Scientist: Let's begin with the surface the binder covers. The target is a MoaD/ThiS family protein from Actinomycetota, possibly one domain of it. The patch mixes strand residues, some greasy and one an arginine, with loops carrying threonines, leucines and acids. The binder is a 76-residue minibinder with five strands and then a helix. The two starting sequences are:

Target: MKVKLRNPDRLLEISGPRTVTALLNQLEVVSEGVLVIRDATLLTRDERLGPDDEIEIRPVLSGGSHPAGDGR

Starting binder: GPINVRFRMDGLRILAALDDKGVLQILIEDENGDYSYARLEYKDGKAKILFVTENIDEKTLNKVIDRVVKEIKKLQ

A model of the two together, with the target as the first chain:
């Protein structure tokens, strides 16, 4: 699958992950800090991925973390 | 599976996804590609904000949420 990331902008070719969660784990991306998009559609974390999918990952956190409740 | 909603309003492009657990995600994108995000709890045709990025005014956000809820109801 092709994966577009931001900051820096880059395009990756990835195989193996079958869900959004597995993809984010393989990329070592904090899942709460990003959106995942396929075909102008927001994907949920349990959504399945195919080998020919084109995925975009966008950040949604400004970088200000808070000590209590890191799971946002 | 998830309910997906897409539309444009007031120069904004709106993407929304509602999962089967009642988690509603909304992406709000302007003409320049700048965007805001909100996550809501959706229950009984009503949406409650759980998280919103700081870069969107409340009036615009509420208009978007109201329209998203209307579009979801059409698909149910």
């Amino acid at each position: 699958m092709k994966v577009k990331l931001r900051n820096p902008d880059r395009l990756l070719e990835i195989s193996g992950p079958r869900t959004v969660t597995a993809l984010l784990n393989q990329l070592e991306v904090v899942s709460e800090g990003v959106l995942v998009i396929r075909d102008a559609t927001l994907l949920t974390r349990d959504e399945r991925l195919g080998p020919d999918d084109e995925i975009e990952i966008r950040p949604v956190l400004s970088g200000g973390s808070h000590p209590a409740g890191d799971g946002r | 599976g998830p309910i997906n909603v897409r539309f444009r309003m007031d120069g904004l492009r709106i993407l929304a996804a509602l999962d089967d657990k009642g988690v509603l995600q909304i992406l709000i994108e302007d003409e320049n590609g700048d965007y805001s995000y909100a996550r809501l709890e959706y229950k009984d045709g009503k949406a409650k904000i759980l998280f919103v990025t700081e870069n969107i005014d409340e009036k615009t956000l509420n208009k978007v949420i109201d329209r998203v809820v209307k579009e979801i109801k059409k698909l149910q």

Colleague: At the start, the binder's L15, A17 and L27 sit against the target's L42, and its E29 pairs with the target's R58. Its Y35 and Y37 cover the strand side, around the target's L35, R58, P59 and V60. Nothing here is measured: the structures are computed, and each verdict on binding is inferred from how a structure prediction model rated the interface.

Scientist: Take L50V first. The binder's L50 is in strand 5 and has no lasting contact with the target. What does trimming it do?

Colleague: The substitution is predicted to be harmless, so the starting design remains the current lead. V50 doesn't reach the target either. Nearby, the binder's Q25 gains contact with the target's L42 while L15 and L27 lose theirs. Swapping one greasy side chain for another away from the interface probably changes little.

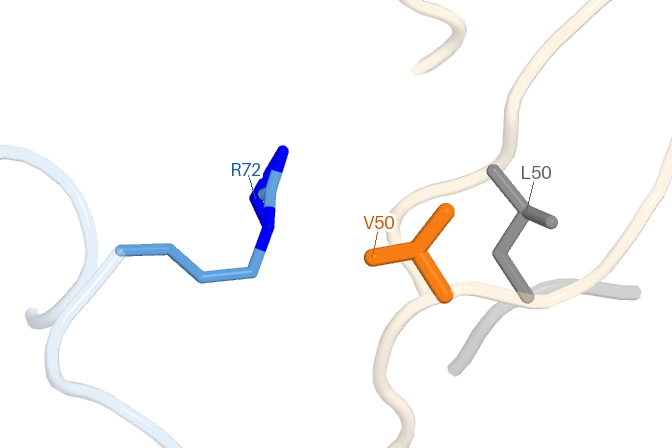
Close-up of L50V, with the old side chain in gray, the new one in orange and the target's R72 in blue. Only one of the repeated predictions is pictured each time, with dashes for its possible hydrogen bonds; the text goes by what most predictions agree on, which may be fewer bonds.

Scientist: Next, R8K. The binder's R8, in strand 1, has no settled target contact.

Colleague: The predicted effect is neutral, and the lead stays put. K8 makes no target contact, though the binder's K21 now forms a salt bridge with the target's D46. The positive charge at position 8 is kept, which may be why so little changes.

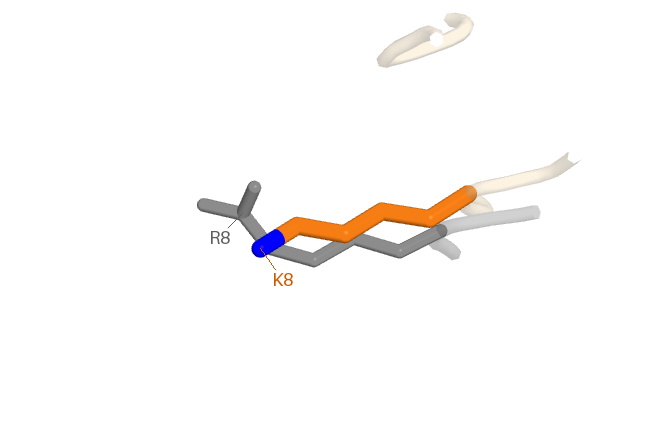
Close-up of R8K, with no target residue close enough to be drawn.

Scientist: What about N4K? The binder's N4 is also in strand 1, resting against the target's T41.

Colleague: This variant outperforms the lead in silico, so K4 is carried forward. The lysine side chain hydrogen-bonds to the backbone of the target's L42 and forms a salt bridge with the target's E47. A longer, positively charged side chain likely suits this acidic spot better than a short neutral one.

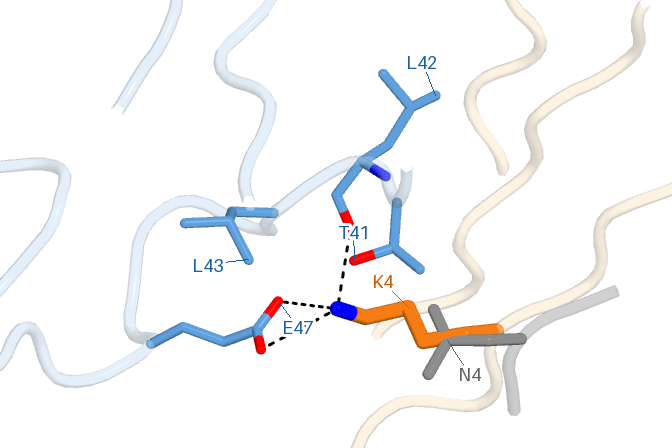
Close-up of N4K beside the target's T41, L42, L43 and E47.

Scientist: Now a pair on that lead, A16W with K21I. The binder's A16, in strand 2, only grazes the target's L42. Its K21, in a loop, holds a salt bridge with the target's D46.

Colleague: Together they are predicted to be strongly harmful, and the lead is kept. The model doesn't settle on a reliable placement, so the new contacts can't be read. K21I removes a charge that was paired with D46, and A16W adds a lot of bulk, but the pair can't tell us which matters more.

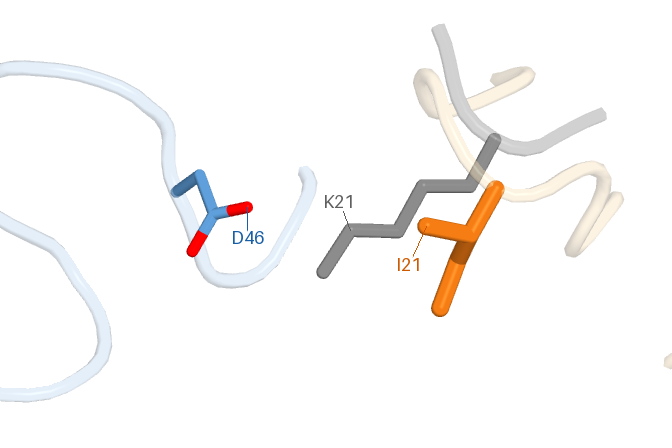
Close-up of K21I beside the target's D46.

Scientist: Then R13F. The binder's R13, in strand 2, sits near the target's R58, positive beside positive.

Colleague: In silico it comes out level with the lead, which doesn't change. F13 finds no stable target contact, and the binder's Y35 loses its contact with the target's P59. Relief from the like charges may be offset by that loss, though this is only a guess.

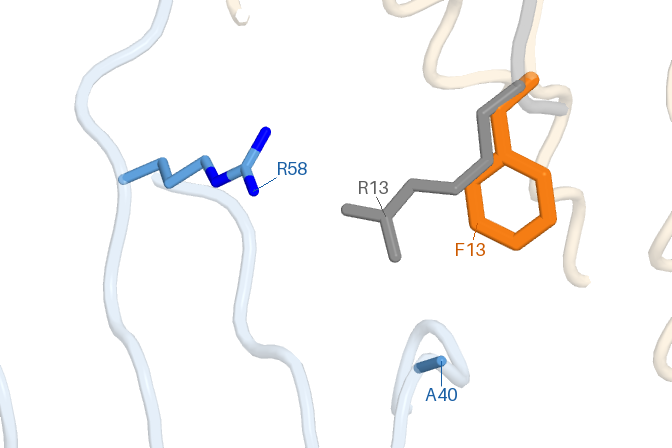
Close-up of R13F beside the target's A40 and R58.

Scientist: Another pair: K4Y with L50P. K4 has its hydrogen bond to the L42 backbone and its salt bridge with E47, while L50 touches nothing on the target.

Colleague: The predicted effect is strongly negative, so both are dropped. Y4 does touch the target's T41, L42, L43, T44 and E47, and hydrogen-bonds to E47. But the binder's P2 loses E47, and L15 and L27 lose L42. The tyrosine gives up the lysine's charge, and proline often disrupts strands; either could contribute, and the pair doesn't separate them.

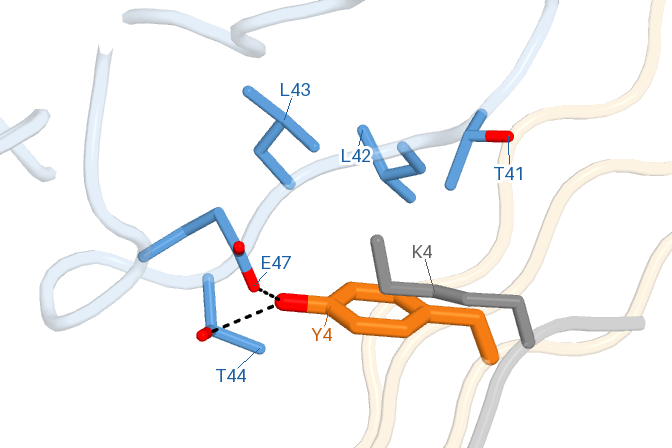
Close-up of K4Y beside the target's T41, L42, L43, T44 and E47.

Scientist: D19N is a subtle one. The binder's D19, in strand 2, lies against the target's T44.

Colleague: It underperforms in silico, and D19 stays. N19 still lies against T44, so the listed contacts don't explain the drop. What the substitution removes is a negative charge, which may matter in a way those contacts don't show.

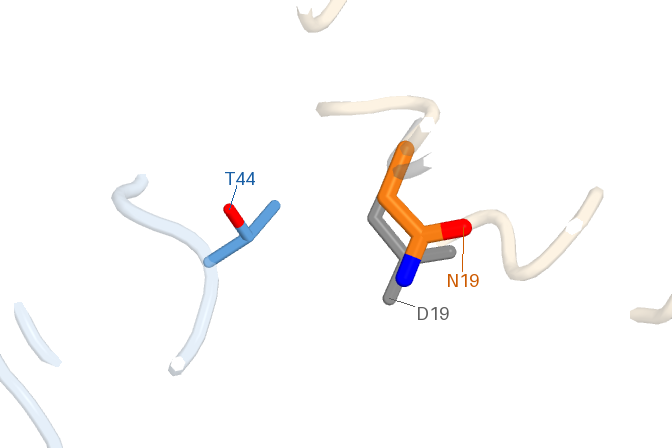
Close-up of D19N beside the target's T44.

Scientist: Back to position 4 with K4E, which reverses the charge of the residue that bonds to L42's backbone and pairs with E47.

Colleague: That is predicted to be severely harmful, and K4 is retained. The model gives no dependable pose, so there are no new contacts to trust. A likely reason is repulsion, since the substitution sets a negative side chain near the target's negative E47.

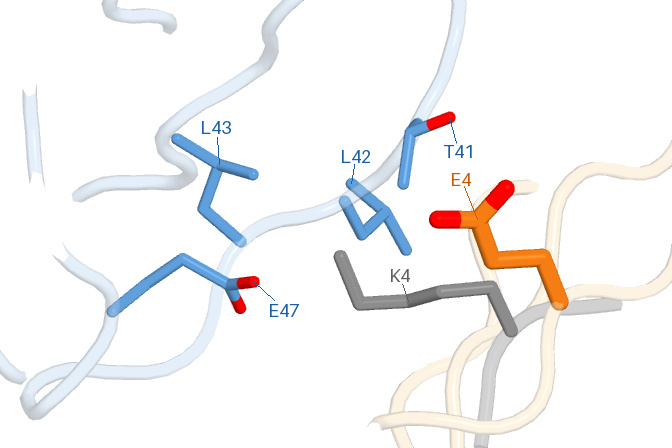
Close-up of K4E beside the target's T41, L42, L43 and E47.

Scientist: And K4R, which keeps the positive charge at that same spot?

Colleague: The predicted effect is still negative, though not as drastic, and lysine holds its place. R4 keeps the bond to the L42 backbone and the salt bridge with E47, and adds contact with T41. The binder's P2, however, loses E47. Perhaps the bulkier arginine crowds its neighbor; charge alone evidently isn't enough here.

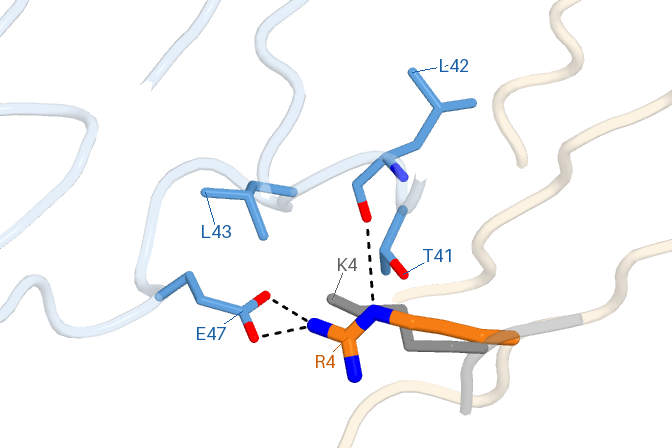
Close-up of K4R beside the target's T41, L42, L43 and E47.

Scientist: Let's move to L27Y. The binder's L27, in strand 3, sits against the target's L35 and L42.

Colleague: This one is predicted to be helpful, and Y27 joins K4 in the current lead. The tyrosine keeps L35 and L42, adds the target's I37, and hydrogen-bonds to the target's R58. Around it, the binder's Q25 gains a hydrogen bond to the backbone of L43, while R6 loses one to the backbone of D39. A large aromatic side chain with a polar end probably suits a greasy patch beside an arginine.

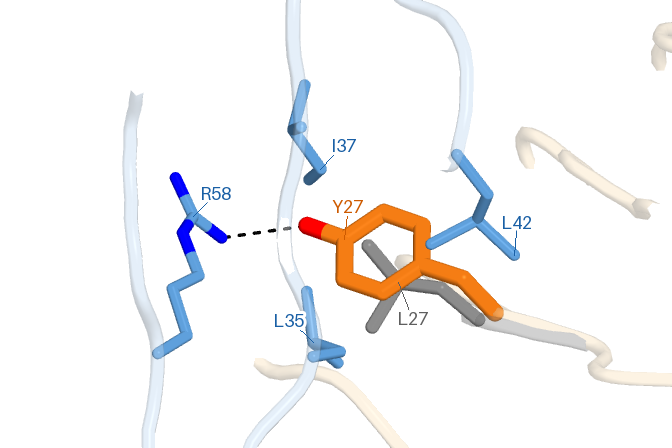
Close-up of L27Y beside the target's L35, I37, L42 and R58.

Scientist: The next pair is E54Y with V64A. The binder's E54 is in a loop and V64 is in the helix. Neither has a lasting target contact.

Colleague: The pair outperforms the lead in silico, so both are carried forward. Y54 lies against the target's L61 and forms a backbone-to-backbone hydrogen bond with it. The binder's F51 gains S62, T53 gains L61, and V52 forms a backbone-to-backbone bond with G63. A64 still touches nothing on the target. The new contacts cluster around Y54, whose aromatic ring may favor the greasy L61, but V64A was never tried alone, so the credit stays shared.

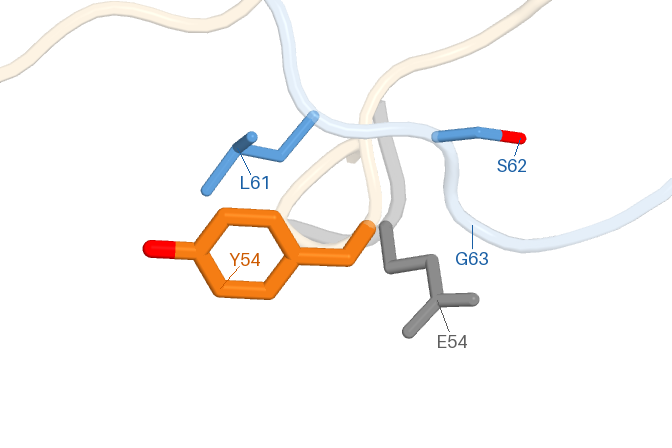
Close-up of E54Y beside the target's L61, S62 and G63, with the old binder laid onto the new pose.

Scientist: N62G is in the helix too, and N62 makes no steady contact with the target.

Colleague: It's predicted to make no real difference, and the lead keeps N62. G62 has no target contact either. Glycine can loosen a helix, but at this site, away from the interface, the prediction shows no clear cost.

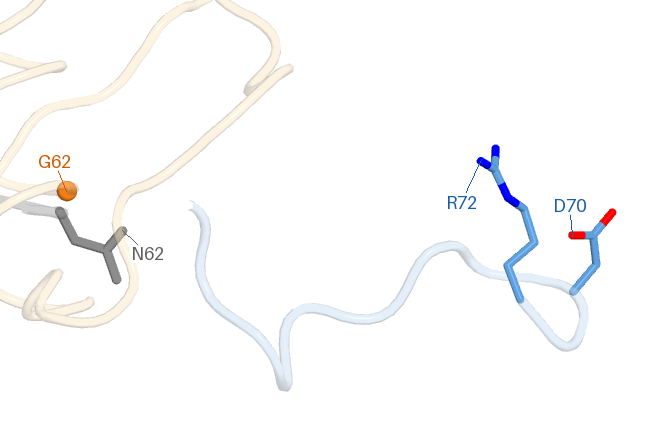
Close-up of N62G, with the target's D70 and R72 drawn.

Scientist: Now Y35D. The binder's Y35, in strand 4, covers the target's L35 and R58 and hydrogen-bonds to the backbone of P59.

Colleague: The predicted effect is strongly negative, so Y35 remains. D35 forms a salt bridge with R58, but the binder's E29 loses its own, and the whole pose shifts. An aspartate is too small and too charged to replace the tyrosine's aromatic cover over L35, which is the probable reason.

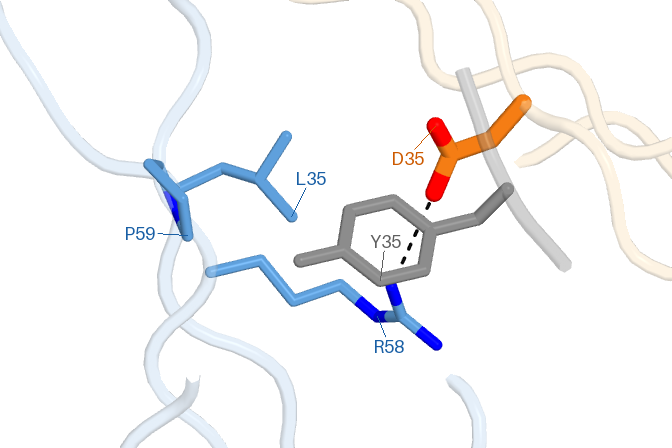
Close-up of Y35D beside the target's L35, R58 and P59.

Scientist: Y37F removes only a hydroxyl. The binder's Y37, also in strand 4, rests against the target's L35 and V60.

Colleague: Even so, the variant falls far below the lead in silico, and Y37 stays. F37 still covers L35 and V60. Elsewhere, the binder's Q25 loses its bond to the L43 backbone and Y27 loses L42. The hydroxyl has no listed target partner, so the contacts at this position leave the size of the drop unexplained.

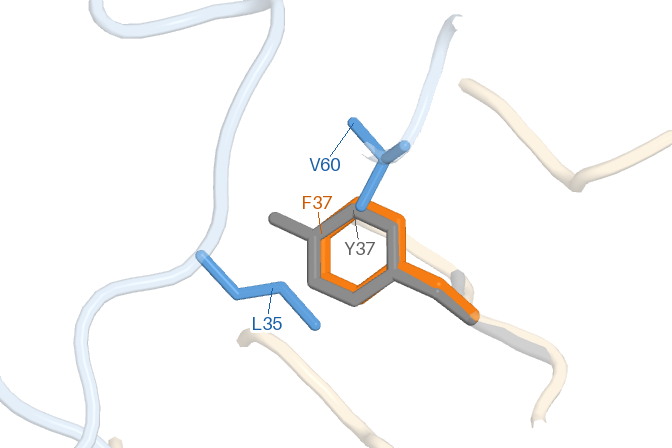
Close-up of Y37F beside the target's L35 and V60, with the old binder laid onto the new pose.

Scientist: What about P2N, at the loop before strand 1, where the binder's P2 sits against the target's E47?

Colleague: It is predicted to be harmful, and the lead keeps its proline. N2 turns to the target's T44, touching it and hydrogen-bonding to it, but gives up E47. Asparagine is more flexible than proline, so the end of the chain may be held less firmly.

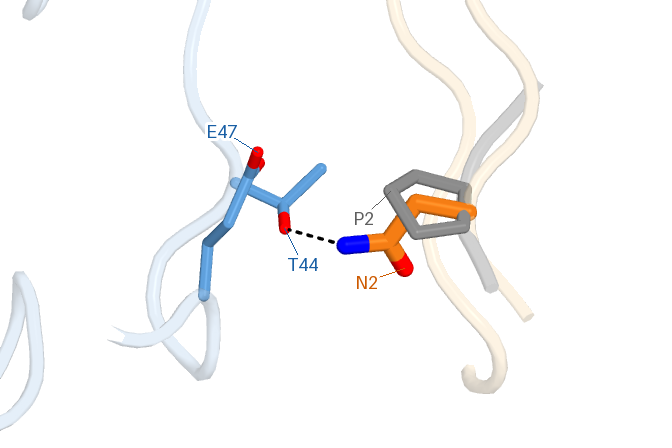
Close-up of P2N beside the target's T44 and E47.

Scientist: Then K4A with R6A. K4 has its L42 backbone bond and E47 salt bridge, and the binder's R6, in strand 1, hydrogen-bonds to the backbone of the target's A40.

Colleague: Together they are predicted to be very damaging, and neither is kept. A4 only skims T41 and L42, and A6 has no lasting contact. K21 also loses D46, and Y27 loses L42. Two long, charged side chains have become stubs that can't make those bonds, though the variant doesn't divide the blame.

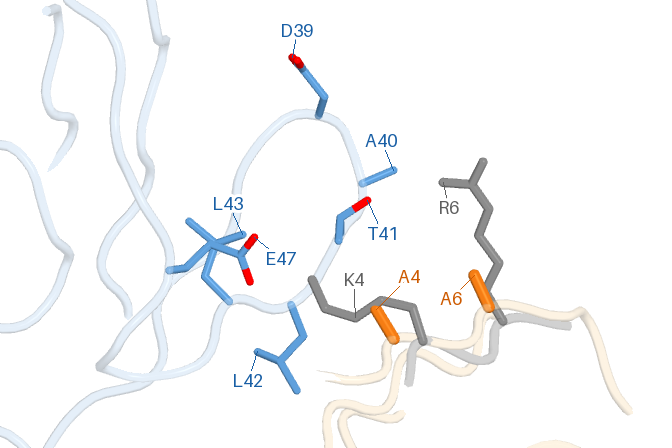
Close-up of K4A and R6A beside the target's D39, A40, T41, L42, L43 and E47.

Scientist: Next, P2H with Y35F. P2 touches E47; Y35 covers L35 and R58 and bonds to the P59 backbone.

Colleague: The predicted effect is sharply negative, and the lead is unchanged. H2 moves to T44, with contact and a hydrogen bond. F35 still covers L35 and R58 and adds V60, but has no hydroxyl to bond the P59 backbone. That loss is a plausible cause, with P2H possibly adding to it.

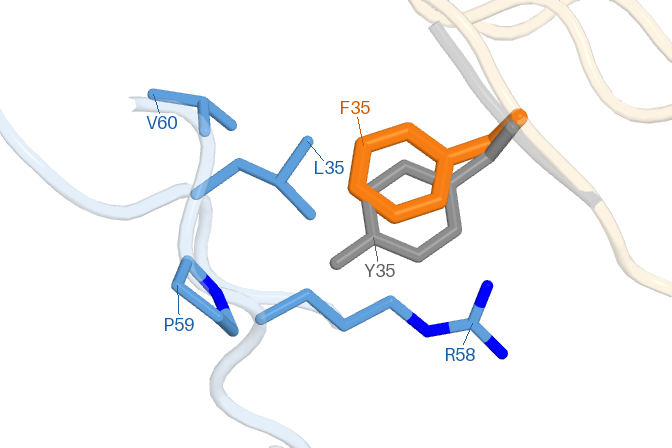
Close-up of Y35F beside the target's L35, R58, P59 and V60.

Scientist: And Y35F with F51W? The binder's F51, in strand 5, sits against the target's V60 and S62.

Colleague: Again the pair does far worse than the lead in silico, and neither is adopted. F35 shows the same trade, gaining V60 and losing the P59 backbone bond. W51 keeps V60 but swaps S62 for L61. The lost bond is again a fair suspect, yet the larger ring at 51 can't be cleared.

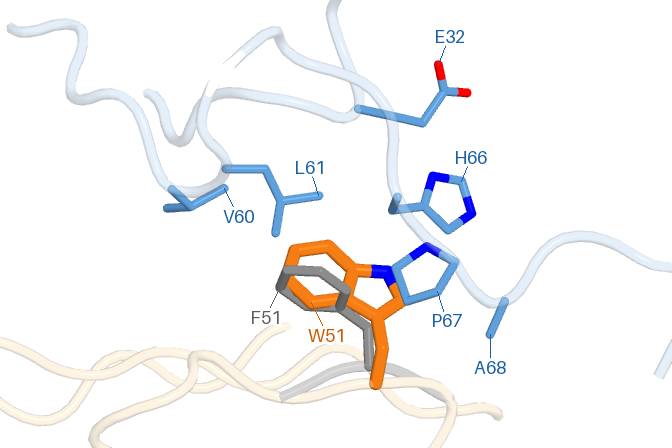
Close-up of F51W beside the target's E32, V60, L61, H66, P67 and A68, with the old binder laid onto the new pose.

Scientist: So which design ends up on top?

Colleague: The one with N4K, L27Y, E54Y and V64A. It is predicted to be far better than the start, with a confidently modelled interface, though whether it really binds is unknown.

Final binder: GPIKVRFRMDGLRILAALDDKGVLQIYIEDENGDYSYARLEYKDGKAKILFVTYNIDEKTLNKAIDRVVKEIKKLQ

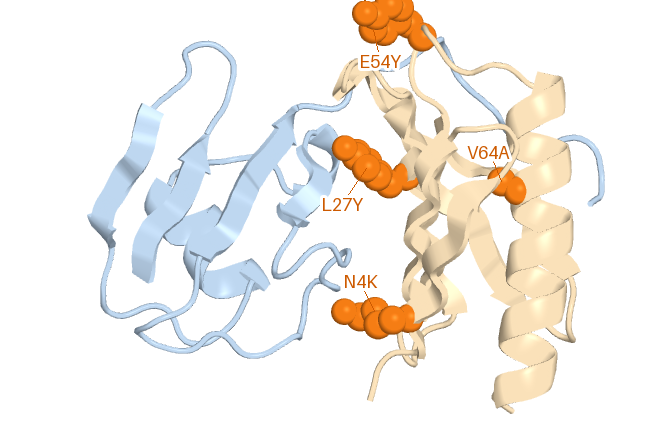
The whole final complex, with the target in pale blue, the binder in pale orange and the side chains that differ from the start as orange spheres.

Scientist: What, then, does this target want from a binder?

Colleague: The predictions favor a lysine at binder position 4, facing the target's E47 and the L42 backbone. Arginine there does worse and glutamate much worse; tyrosine and alanine also fail, but only alongside other edits. Position 27 favors a tyrosine, which covers L35, I37 and L42 and reaches R58.

Scientist: And the other positions?

Colleague: Keep tyrosines at 35 and 37. Aspartate at 35 is clearly disfavored, and phenylalanine there fails in both pairs that include it. At 37, losing the hydroxyl is costly for reasons the contacts don't show. Keep the proline at 2 and the aspartate at 19. An aromatic at 54 looks promising against L61, with the credit shared with V64A. R6 and K21 bond to the target in the final model, but were only changed in pairs, so their own weight is uncertain.

Scientist: What should a designer avoid?

Colleague: Avoid putting negative charge near E47, or trading the tyrosine at 35 for a small charged residue. Don't count contacts alone, either: several variants keep or gain them and still score worse. The freer positions are those off the interface, where L50V, R8K and N62G change little, though L50P, tested only with K4Y, isn't shown to be safe.